# Mutations in a minibinder against a Marinobacter SOS cell division inhibitor

An arginine marks one end of the helical site on the target, the SOS cell division inhibitor of Marinobacter sp., where it meets both a loop and a helix of a 94-residue minibinder. All structures and outcomes here are computed, and none comes from an assay.

Target sequence: MSEALDALDRLMVRLEEALAREDWEQLGELNNRVGETVEPVMQALEQRQLAAADVQRRLQQLQRFCSEADARAREVREEASRALKSVNQNNSAARAYRNVSSGDAE

Starting binder sequence: SDDEEIIEELAEERRREIRELRRLLREVERGEVPADRLLVLILRSRIKKLYFDGLYQLIVAAREDADAEERAEIYEEILRDVRRIDRRVERLKR

Predicted complex (target, then binder):
Amino acid sequence: MSEALDALDRLMVRLEEALAREDWEQLGELNNRVGETVEPVMQALEQRQLAAADVQRRLQQLQRFCSEADARAREVREEASRALKSVNQNNSAARAYRNVSSGDAE
Amino acid sequence: SDDEEIIEELAEERRREIRELRRLLREVERGEVPADRLLVLILRSRIKKLYFDGLYQLIVAAREDADAEERAEIYEEILRDVRRIDRRVERLKR
Repeated sequence: MSEALDALDRLMVRLEEALAREDWEQLGELNNRVGETVEPVMQALEQRQLAAADVQRRLQQLQRFCSEADARAREVREEASRALKSVNQNNSAARAYRNVSSGDAE
Repeated sequence: SDDEEIIEELAEERRREIRELRRLLREVERGEVPADRLLVLILRSRIKKLYFDGLYQLIVAAREDADAEERAEIYEEILRDVRRIDRRVERLKR
């Protein structure tokens, strides 16, 4: 069992846990470690110490994770933006802009 | 061959994603889009996906007998683009 693959598998578990909790700070920190964790895996593959299929499977998991994290973070960001826009429209601070904002309801 | 066609399609998709990411990054750098914490994480996630897409492509190419020098050149090109973009994203942090 490769130490590099084990380290990557452990990092993947931490990434998935952080995303499930929506712990964006932890996700940011773990993402910084992804490159340094993957590089030894690629070196071991080049030295023929790992099967290509095993590495491909992990890369696919990482690709899917990145897509899921991107999509989830964008959803959260959009929800926050819509909530802020709604508060401003209701709070009189946007009275001068109320007509423009109500036209943007969609 | 079919495999060469697949590799070229993956490379073209990666180039498109790089252009879109650079466009978004330029908008953020100009202040047209706020660089909040979630946007920075989104940018970093997309950069990481580009890196993994490139590595996956390299493994496919290796299975189709691309030689080691050709693989190394593709790898270094991917790393250069990813590193340049990542440094720009890091500068967005206040």

The arginine, target R77, forms a salt bridge with binder D36. From there, the binder's second helix runs past target W24, A73, C66 and V34 to target M42 and L59. Mutations always refer to the binder, and each step starts from the best design so far.

Step 1. L39M and Y56P alter opposite ends of the second helix, where L39 rests on target R77 and Y56 on target Q56 and Q60. As a variant of the starting design, the double mutant is a much weaker predicted binder. No reliable pose emerges, and both mutations are dropped. Proline may disrupt the helix, although its effect is not separated from that of L39M.

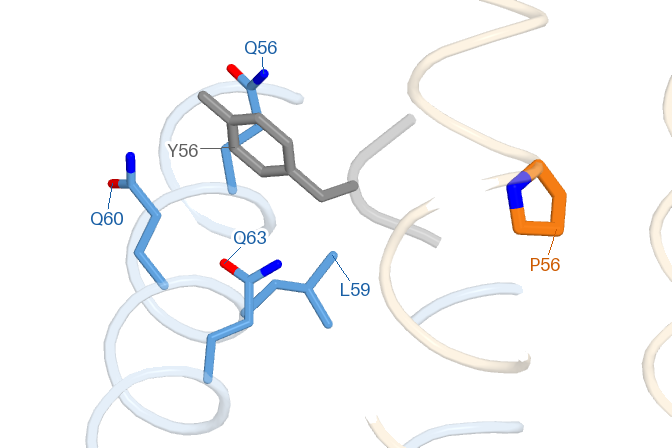
Y56P is laid onto the earlier pose, with the old side chain gray, the new one orange, and target Q56, L59, Q60 and Q63 blue. Only one of the repeated predictions is pictured each time, with dashes for its possible hydrogen bonds; the text follows the consensus of the predictions, so the two can differ.

Step 2. F52E replaces a mid-helix ring that lies against target V34, L62 and C66. Introducing it is expected to lower binding sharply. The binder has no dependable placement, and F52 stays. A carboxylate probably pays heavily for shedding water among these nonpolar side chains.

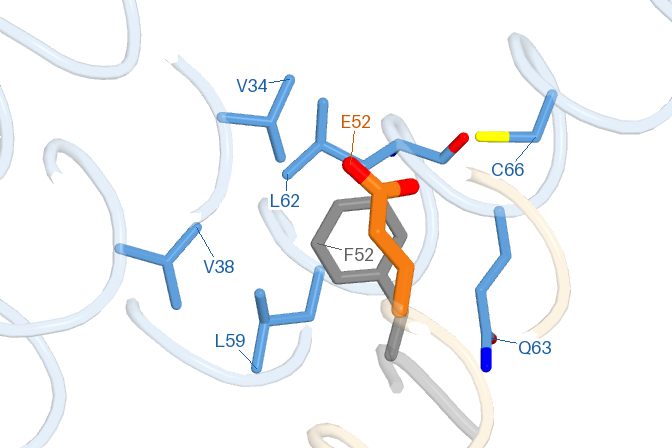
F52E is shown with target V34, L62 and C66.

Step 3. F52Q puts a neutral amide in place of the same ring, facing target V34, L62 and C66. Predicted binding strength seems far lower than for the starting design. The bound arrangement is uncertain, and the mutation is discarded. The patch appears to disfavor polar groups even when they carry no charge.

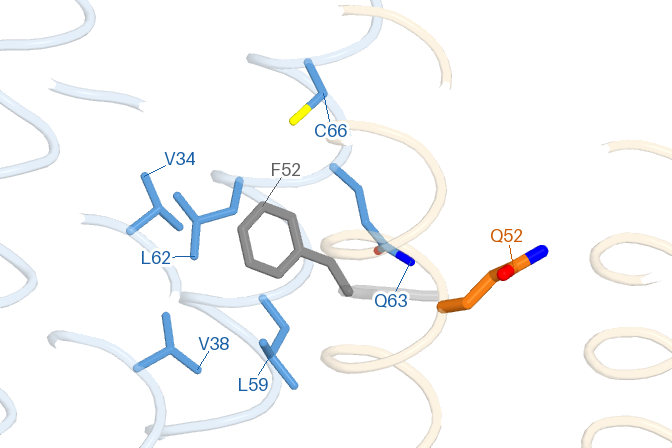
F52Q is laid onto the earlier pose beside target V34, L62 and C66.

Step 4. P34S changes the loop before the second helix, where the P34 backbone hydrogen-bonds to target R77. With the starting design as the baseline, it greatly lowers computed affinity. No convincing complex forms, so P34 remains. Serine can offer the same backbone bond, which suggests that proline's rigidity is what positions the loop.

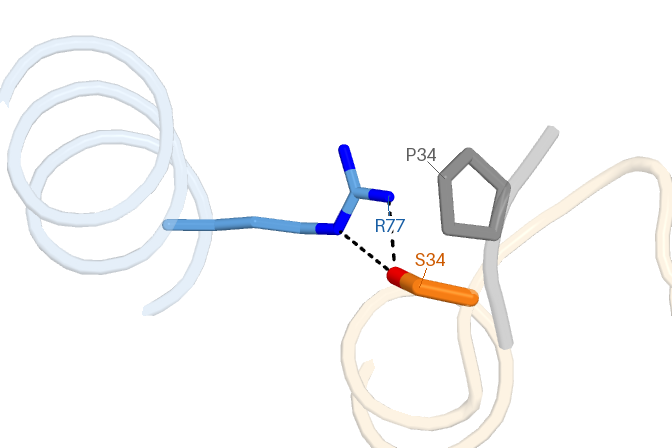
P34S is shown with target R77.

Step 5. S45M lengthens a second-helix residue that only grazes target C66 and A69. Owing to this mutation, the modelled complex strengthens greatly, and the variant becomes the best design so far. M45 settles against target N31 and A69. Its flexible, nonpolar chain probably fills space that serine leaves open, and methionine also suits a helix better.

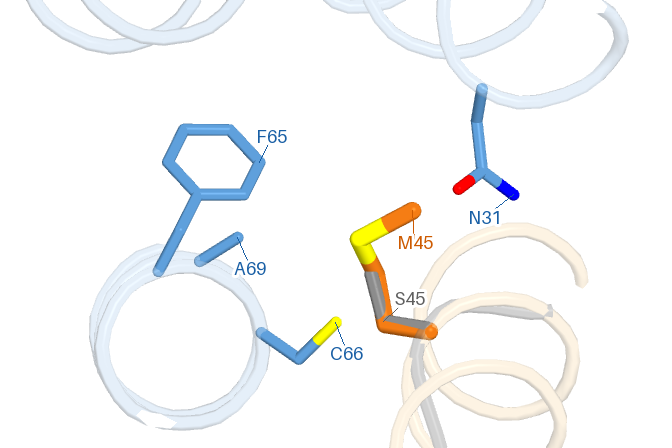
S45M is shown with target N31, F65, C66 and A69.

Step 6. L38Y enlarges a residue early in the second helix that contacts target W24, V76 and R77. It makes predicted binding essentially no different and is not adopted. Y38 keeps the same partners, while binder Y51 picks up a contact with target V38. There seems to be room for a ring here, but little reward.

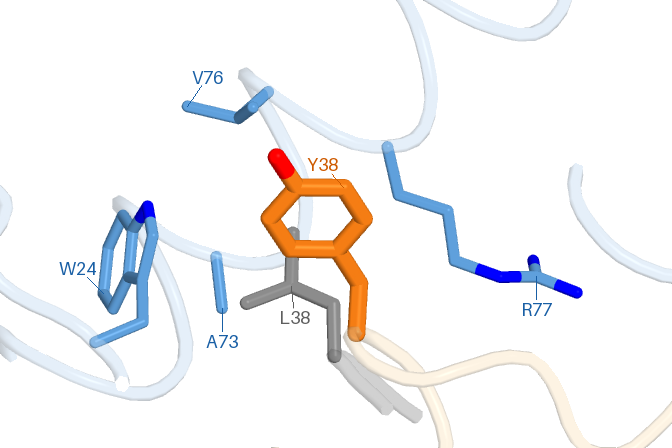
L38Y is shown with target W24, A73, V76 and R77.

Step 7. L41V and I42F change neighbors on the second helix, with L41 against target W24 and I42 against target A73 and R74. Relative to the best design so far, the variant is a far weaker predicted binder. It lacks a trustworthy pose and is set aside. Valine may fall short of the tryptophan, or phenylalanine may crowd the target helix, but the pair cannot distinguish these causes.

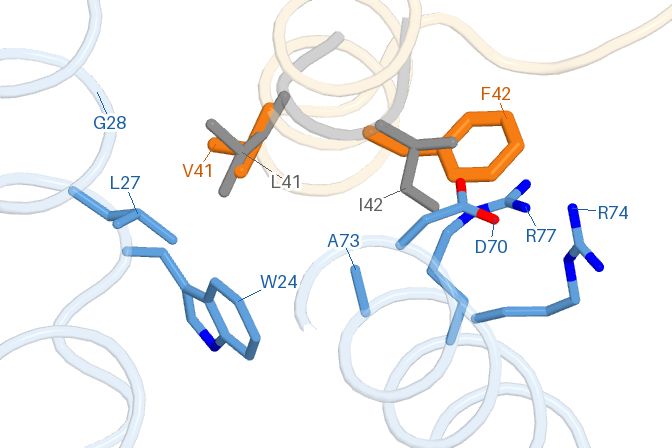
L41V and I42F are shown with target W24, L27, A73 and R74.

Step 8. L39F and D53N replace a leucine resting on target R77 and a mid-helix aspartate hydrogen-bonded to target Q63. Introducing them is expected to lower binding, and neither is kept. F39 still lies on the arginine, but N53 hardly reaches the glutamine. Binder M45 adds contacts with target F65 and C66, and binder K49 gains a hydrogen bond to target S67. These mixed changes do not clearly explain the loss.

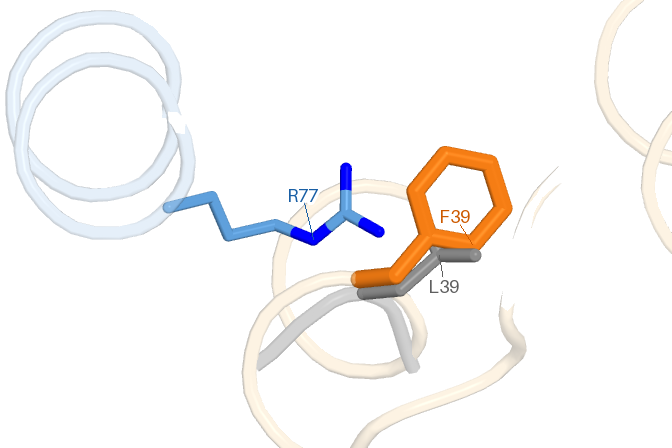
L39F is shown with target R77.

Step 9. L38V shortens the leucine that meets target W24, V76 and R77. Computed binding strength seems lower than for the best design so far, so L38 stays. V38 gives up those partners and touches target A73 instead. Since leucine and tyrosine both span the patch, valine probably lacks the necessary reach.

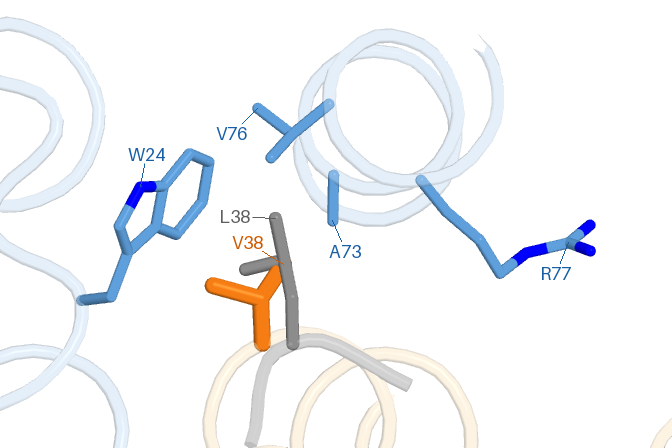
L38V is shown with target W24, A73, V76 and R77.

Step 10. Y56W and R63A lie late in the second helix, where Y56 covers target Q56, L59 and Q60 and R63 brushes target Q56. With the best design so far as the baseline, the pair raises predicted affinity, and both mutations are carried forward with S45M. W56 keeps the tyrosine's partners, A63 makes no lasting contact, and binder Y51 engages target V38. The broader indole may pack more fully, and alanine may steady the helix, but neither effect is isolated.

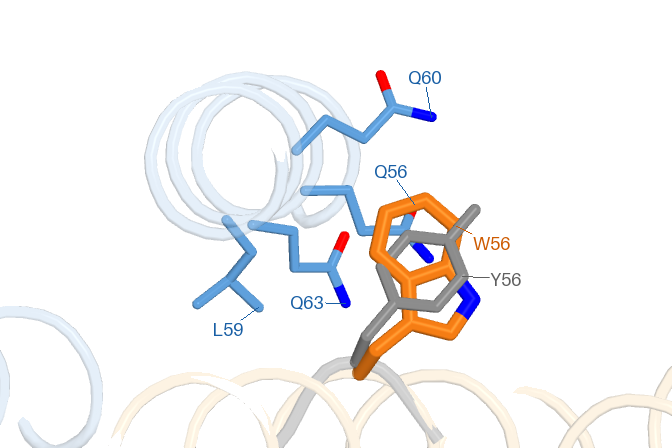
Y56W is shown with target Q56, L59, Q60 and Q63.

Step 11. E27I in the first helix and V40N in the second replace residues with no persistent target contact. Owing to the pair, the modelled complex weakens severely. No reliable pose remains, and both are dropped. Interface contacts do not explain this result. One possibility is a disturbed binder fold, since asparagine is polar and a poor helix former.

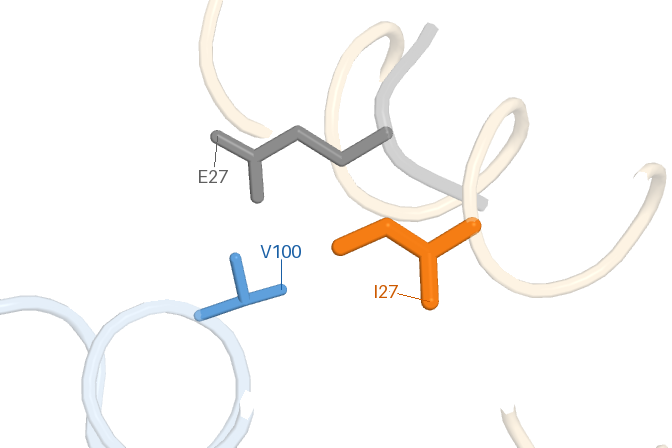
E27I is shown with target V100.

Step 12. L39M and L55E replace second-helix leucines, the former against target R77 and the latter against target M42 and L59. The variant is a much weaker predicted binder than the best design so far and is discarded. M39 retains its contact, whereas E55 only skims target M42. Other packing shifts toward target L45 and E46 and away from target V38, V55 and D70. A charge on this nonpolar patch is the likelier cause, though L55E is not tested alone.

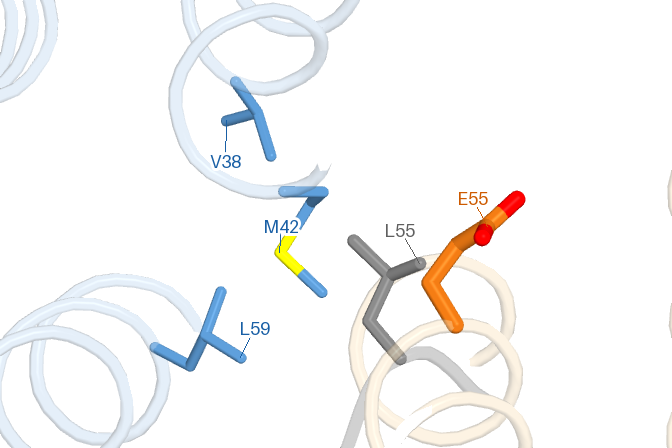
L55E is shown with target V38, M42 and L59.

Step 13. I7V trims a first-helix residue without steady target contact, and F52L replaces the ring now touching target V34, L59, L62, Q63 and C66. Introducing both is expected to leave binding about intact, and they are not adopted. V7 stays off the interface, while L52 contacts only target L62 and Q63. Set beside the glutamate and glutamine variants, this suggests that nonpolar character matters more here than aromaticity.

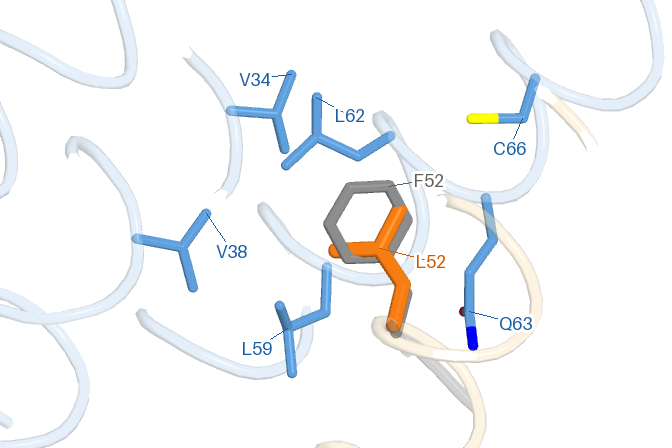
F52L is shown with target V34, L59, L62, Q63 and C66.

Step 14. I42Y places a phenol ring where isoleucine meets target A73 and R74. Predicted binding strength seems far lower than for the best design so far. The binder cannot be placed with confidence, and I42 stays. Together with the variant containing I42F, this points to a space too tight for an aromatic ring.

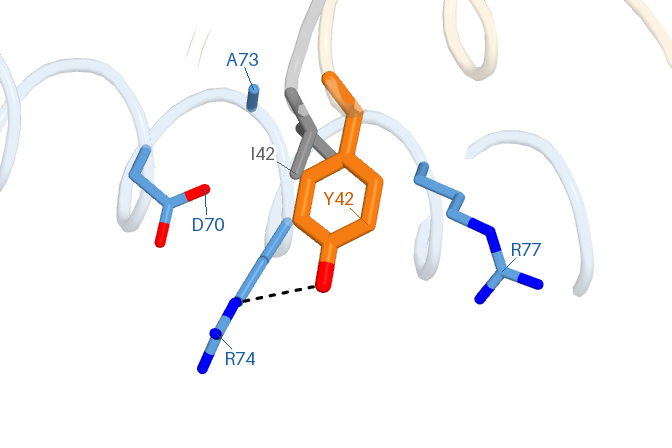
I42Y is shown with target D70, A73, R74 and R77.

Step 15. L39Q and Y51I change second-helix residues that lie on target R77 and V38, respectively. The pair keeps computed affinity near that of the best design so far and is not retained. Q39 both packs against and hydrogen-bonds to the arginine, while I51 has no steady partner. Binder R37 gains target W24 and binder M45 gains target C66, but the hydrogen bond to target Q63 and the salt bridge to target E46 disappear. Gains and losses may roughly cancel.

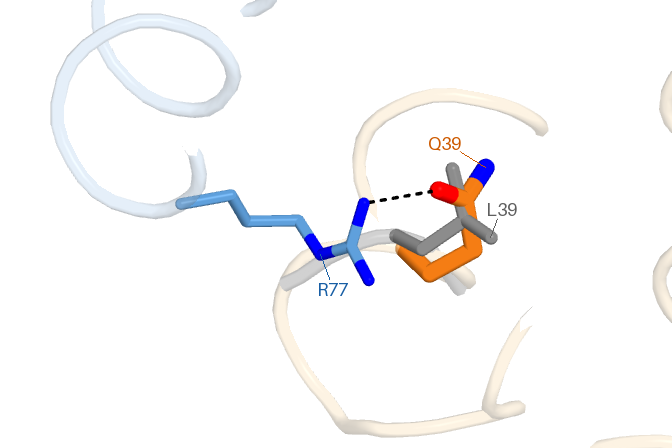
L39Q is shown with target R77.

Step 16. M45E and Y51N replace the methionine against target N31 and A69 and the tyrosine against target V38. Owing to these mutations, the modelled complex weakens greatly. It has no dependable geometry, and both are dropped. Because the Y51 contact appears dispensable in step 15, a charge at position 45 is the stronger suspect, although asparagine may contribute.

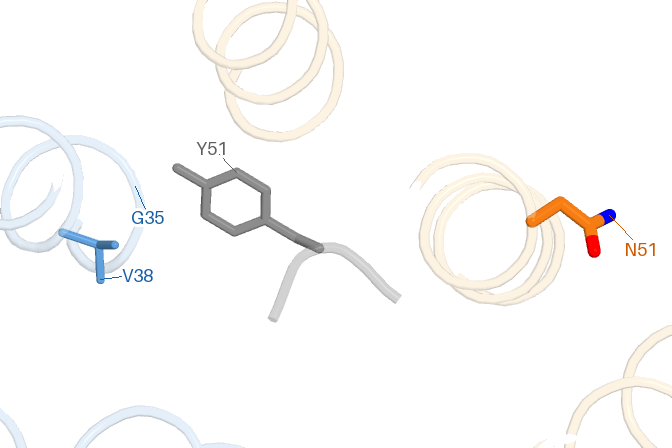
Y51N is laid onto the earlier pose beside target G35 and V38.

Step 17. L38V and F52Q together alter the leucine on target W24, V76 and R77 and the ring on the patch around target L62 and C66. They make predicted binding much weaker. No credible pose results, and neither is kept. Each is also unfavorable alone on an earlier design, so lost reach and misplaced polarity plausibly both contribute.

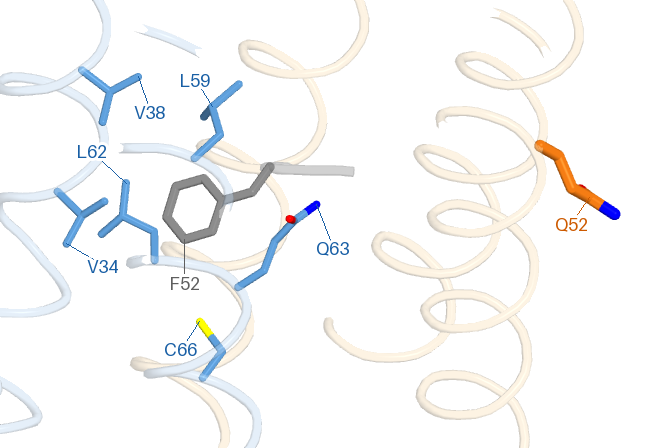
F52Q is laid onto the earlier pose beside target V34, L59, L62 and C66.

Step 18. P34D and K49Q replace the loop proline whose backbone bonds to target R77 and a mid-helix lysine lying against target C66. As a variant of the best design so far, this is a far weaker predicted binder. Its placement is unresolved, and it is set aside. A loosened loop would agree with the P34S result, but a cost from K49Q cannot be excluded.

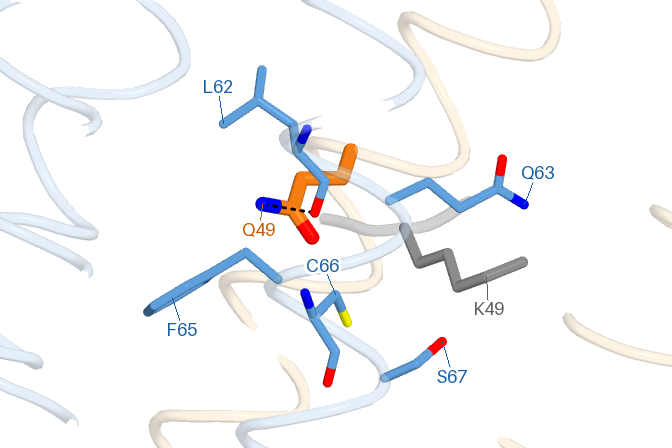
K49Q is shown with target L62, Q63, F65, C66 and S67.

Step 19. K48Q removes the charge from a mid-helix residue that leans on target N31 and V34. Introducing it is expected to leave binding roughly unchanged, so K48 stays. Q48 hydrogen-bonds to both the backbone and side chain of target N31 and rests against target V34 and C66. The new bonds may merely repay the cost of taking the amide out of water.

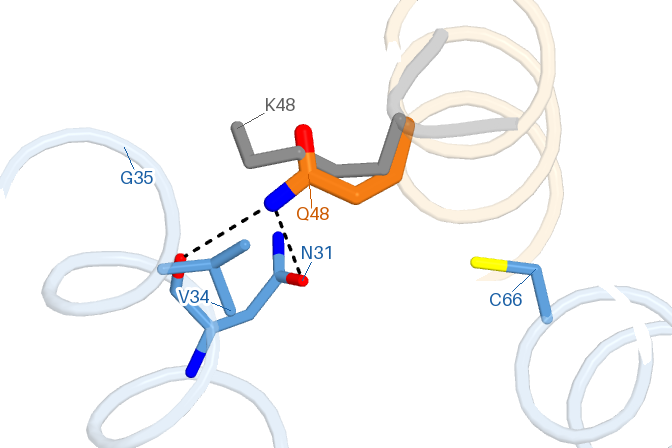
K48Q is shown with target N31, V34, G35 and C66.

The best design overall comes from step 10 and carries S45M, Y56W and R63A. Its interface is confidently modelled, and its predicted binding is far stronger than that of the starting design.

Final binder sequence: SDDEEIIEELAEERRREIRELRRLLREVERGEVPADRLLVLILRMRIKKLYFDGLWQLIVAAAEDADAEERAEIYEEILRDVRRIDRRVERLKR

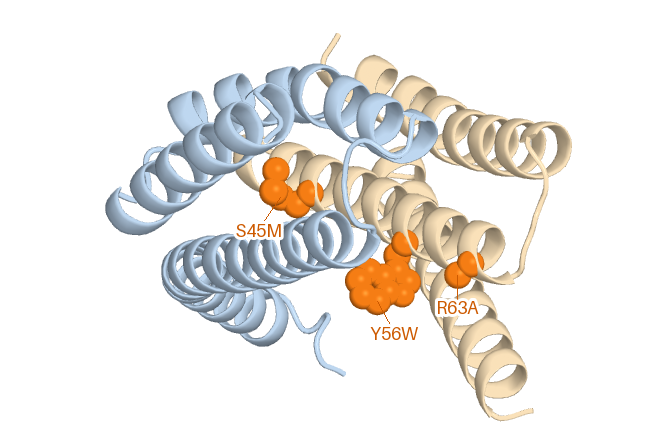
The final complex is shown with the target pale blue, the binder pale orange, and the side chains changed by S45M, Y56W and R63A as orange spheres.

The predictions favor a continuous binder helix with nonpolar side chains sized to each part of the site. The clearest gain comes from methionine at position 45, reaching target N31 and A69. Position 38 calls for the reach of leucine or tyrosine toward target W24, whereas position 42 suits isoleucine rather than a ring. Position 52 takes phenylalanine or apparently leucine, and position 55 is best left as leucine against target M42 and L59. Tryptophan at 56 is favored in combination with alanine at 63.

Around this core, the preferred design keeps proline at position 34 and salt bridges from binder D36, R46 and R71 to target R77, D70 and E46, respectively, although no mutation tests those bridges directly. Binder positions 39, 48 and 51 accept some substitutions without predicted gain. The predictions argue against polar residues at 52, valine at 38, tyrosine at 42 and loss of the loop proline. Less directly, paired mutations caution against acidic residues at 45 or 55, proline within the binding helix, and assuming that residues without target contacts are free to change.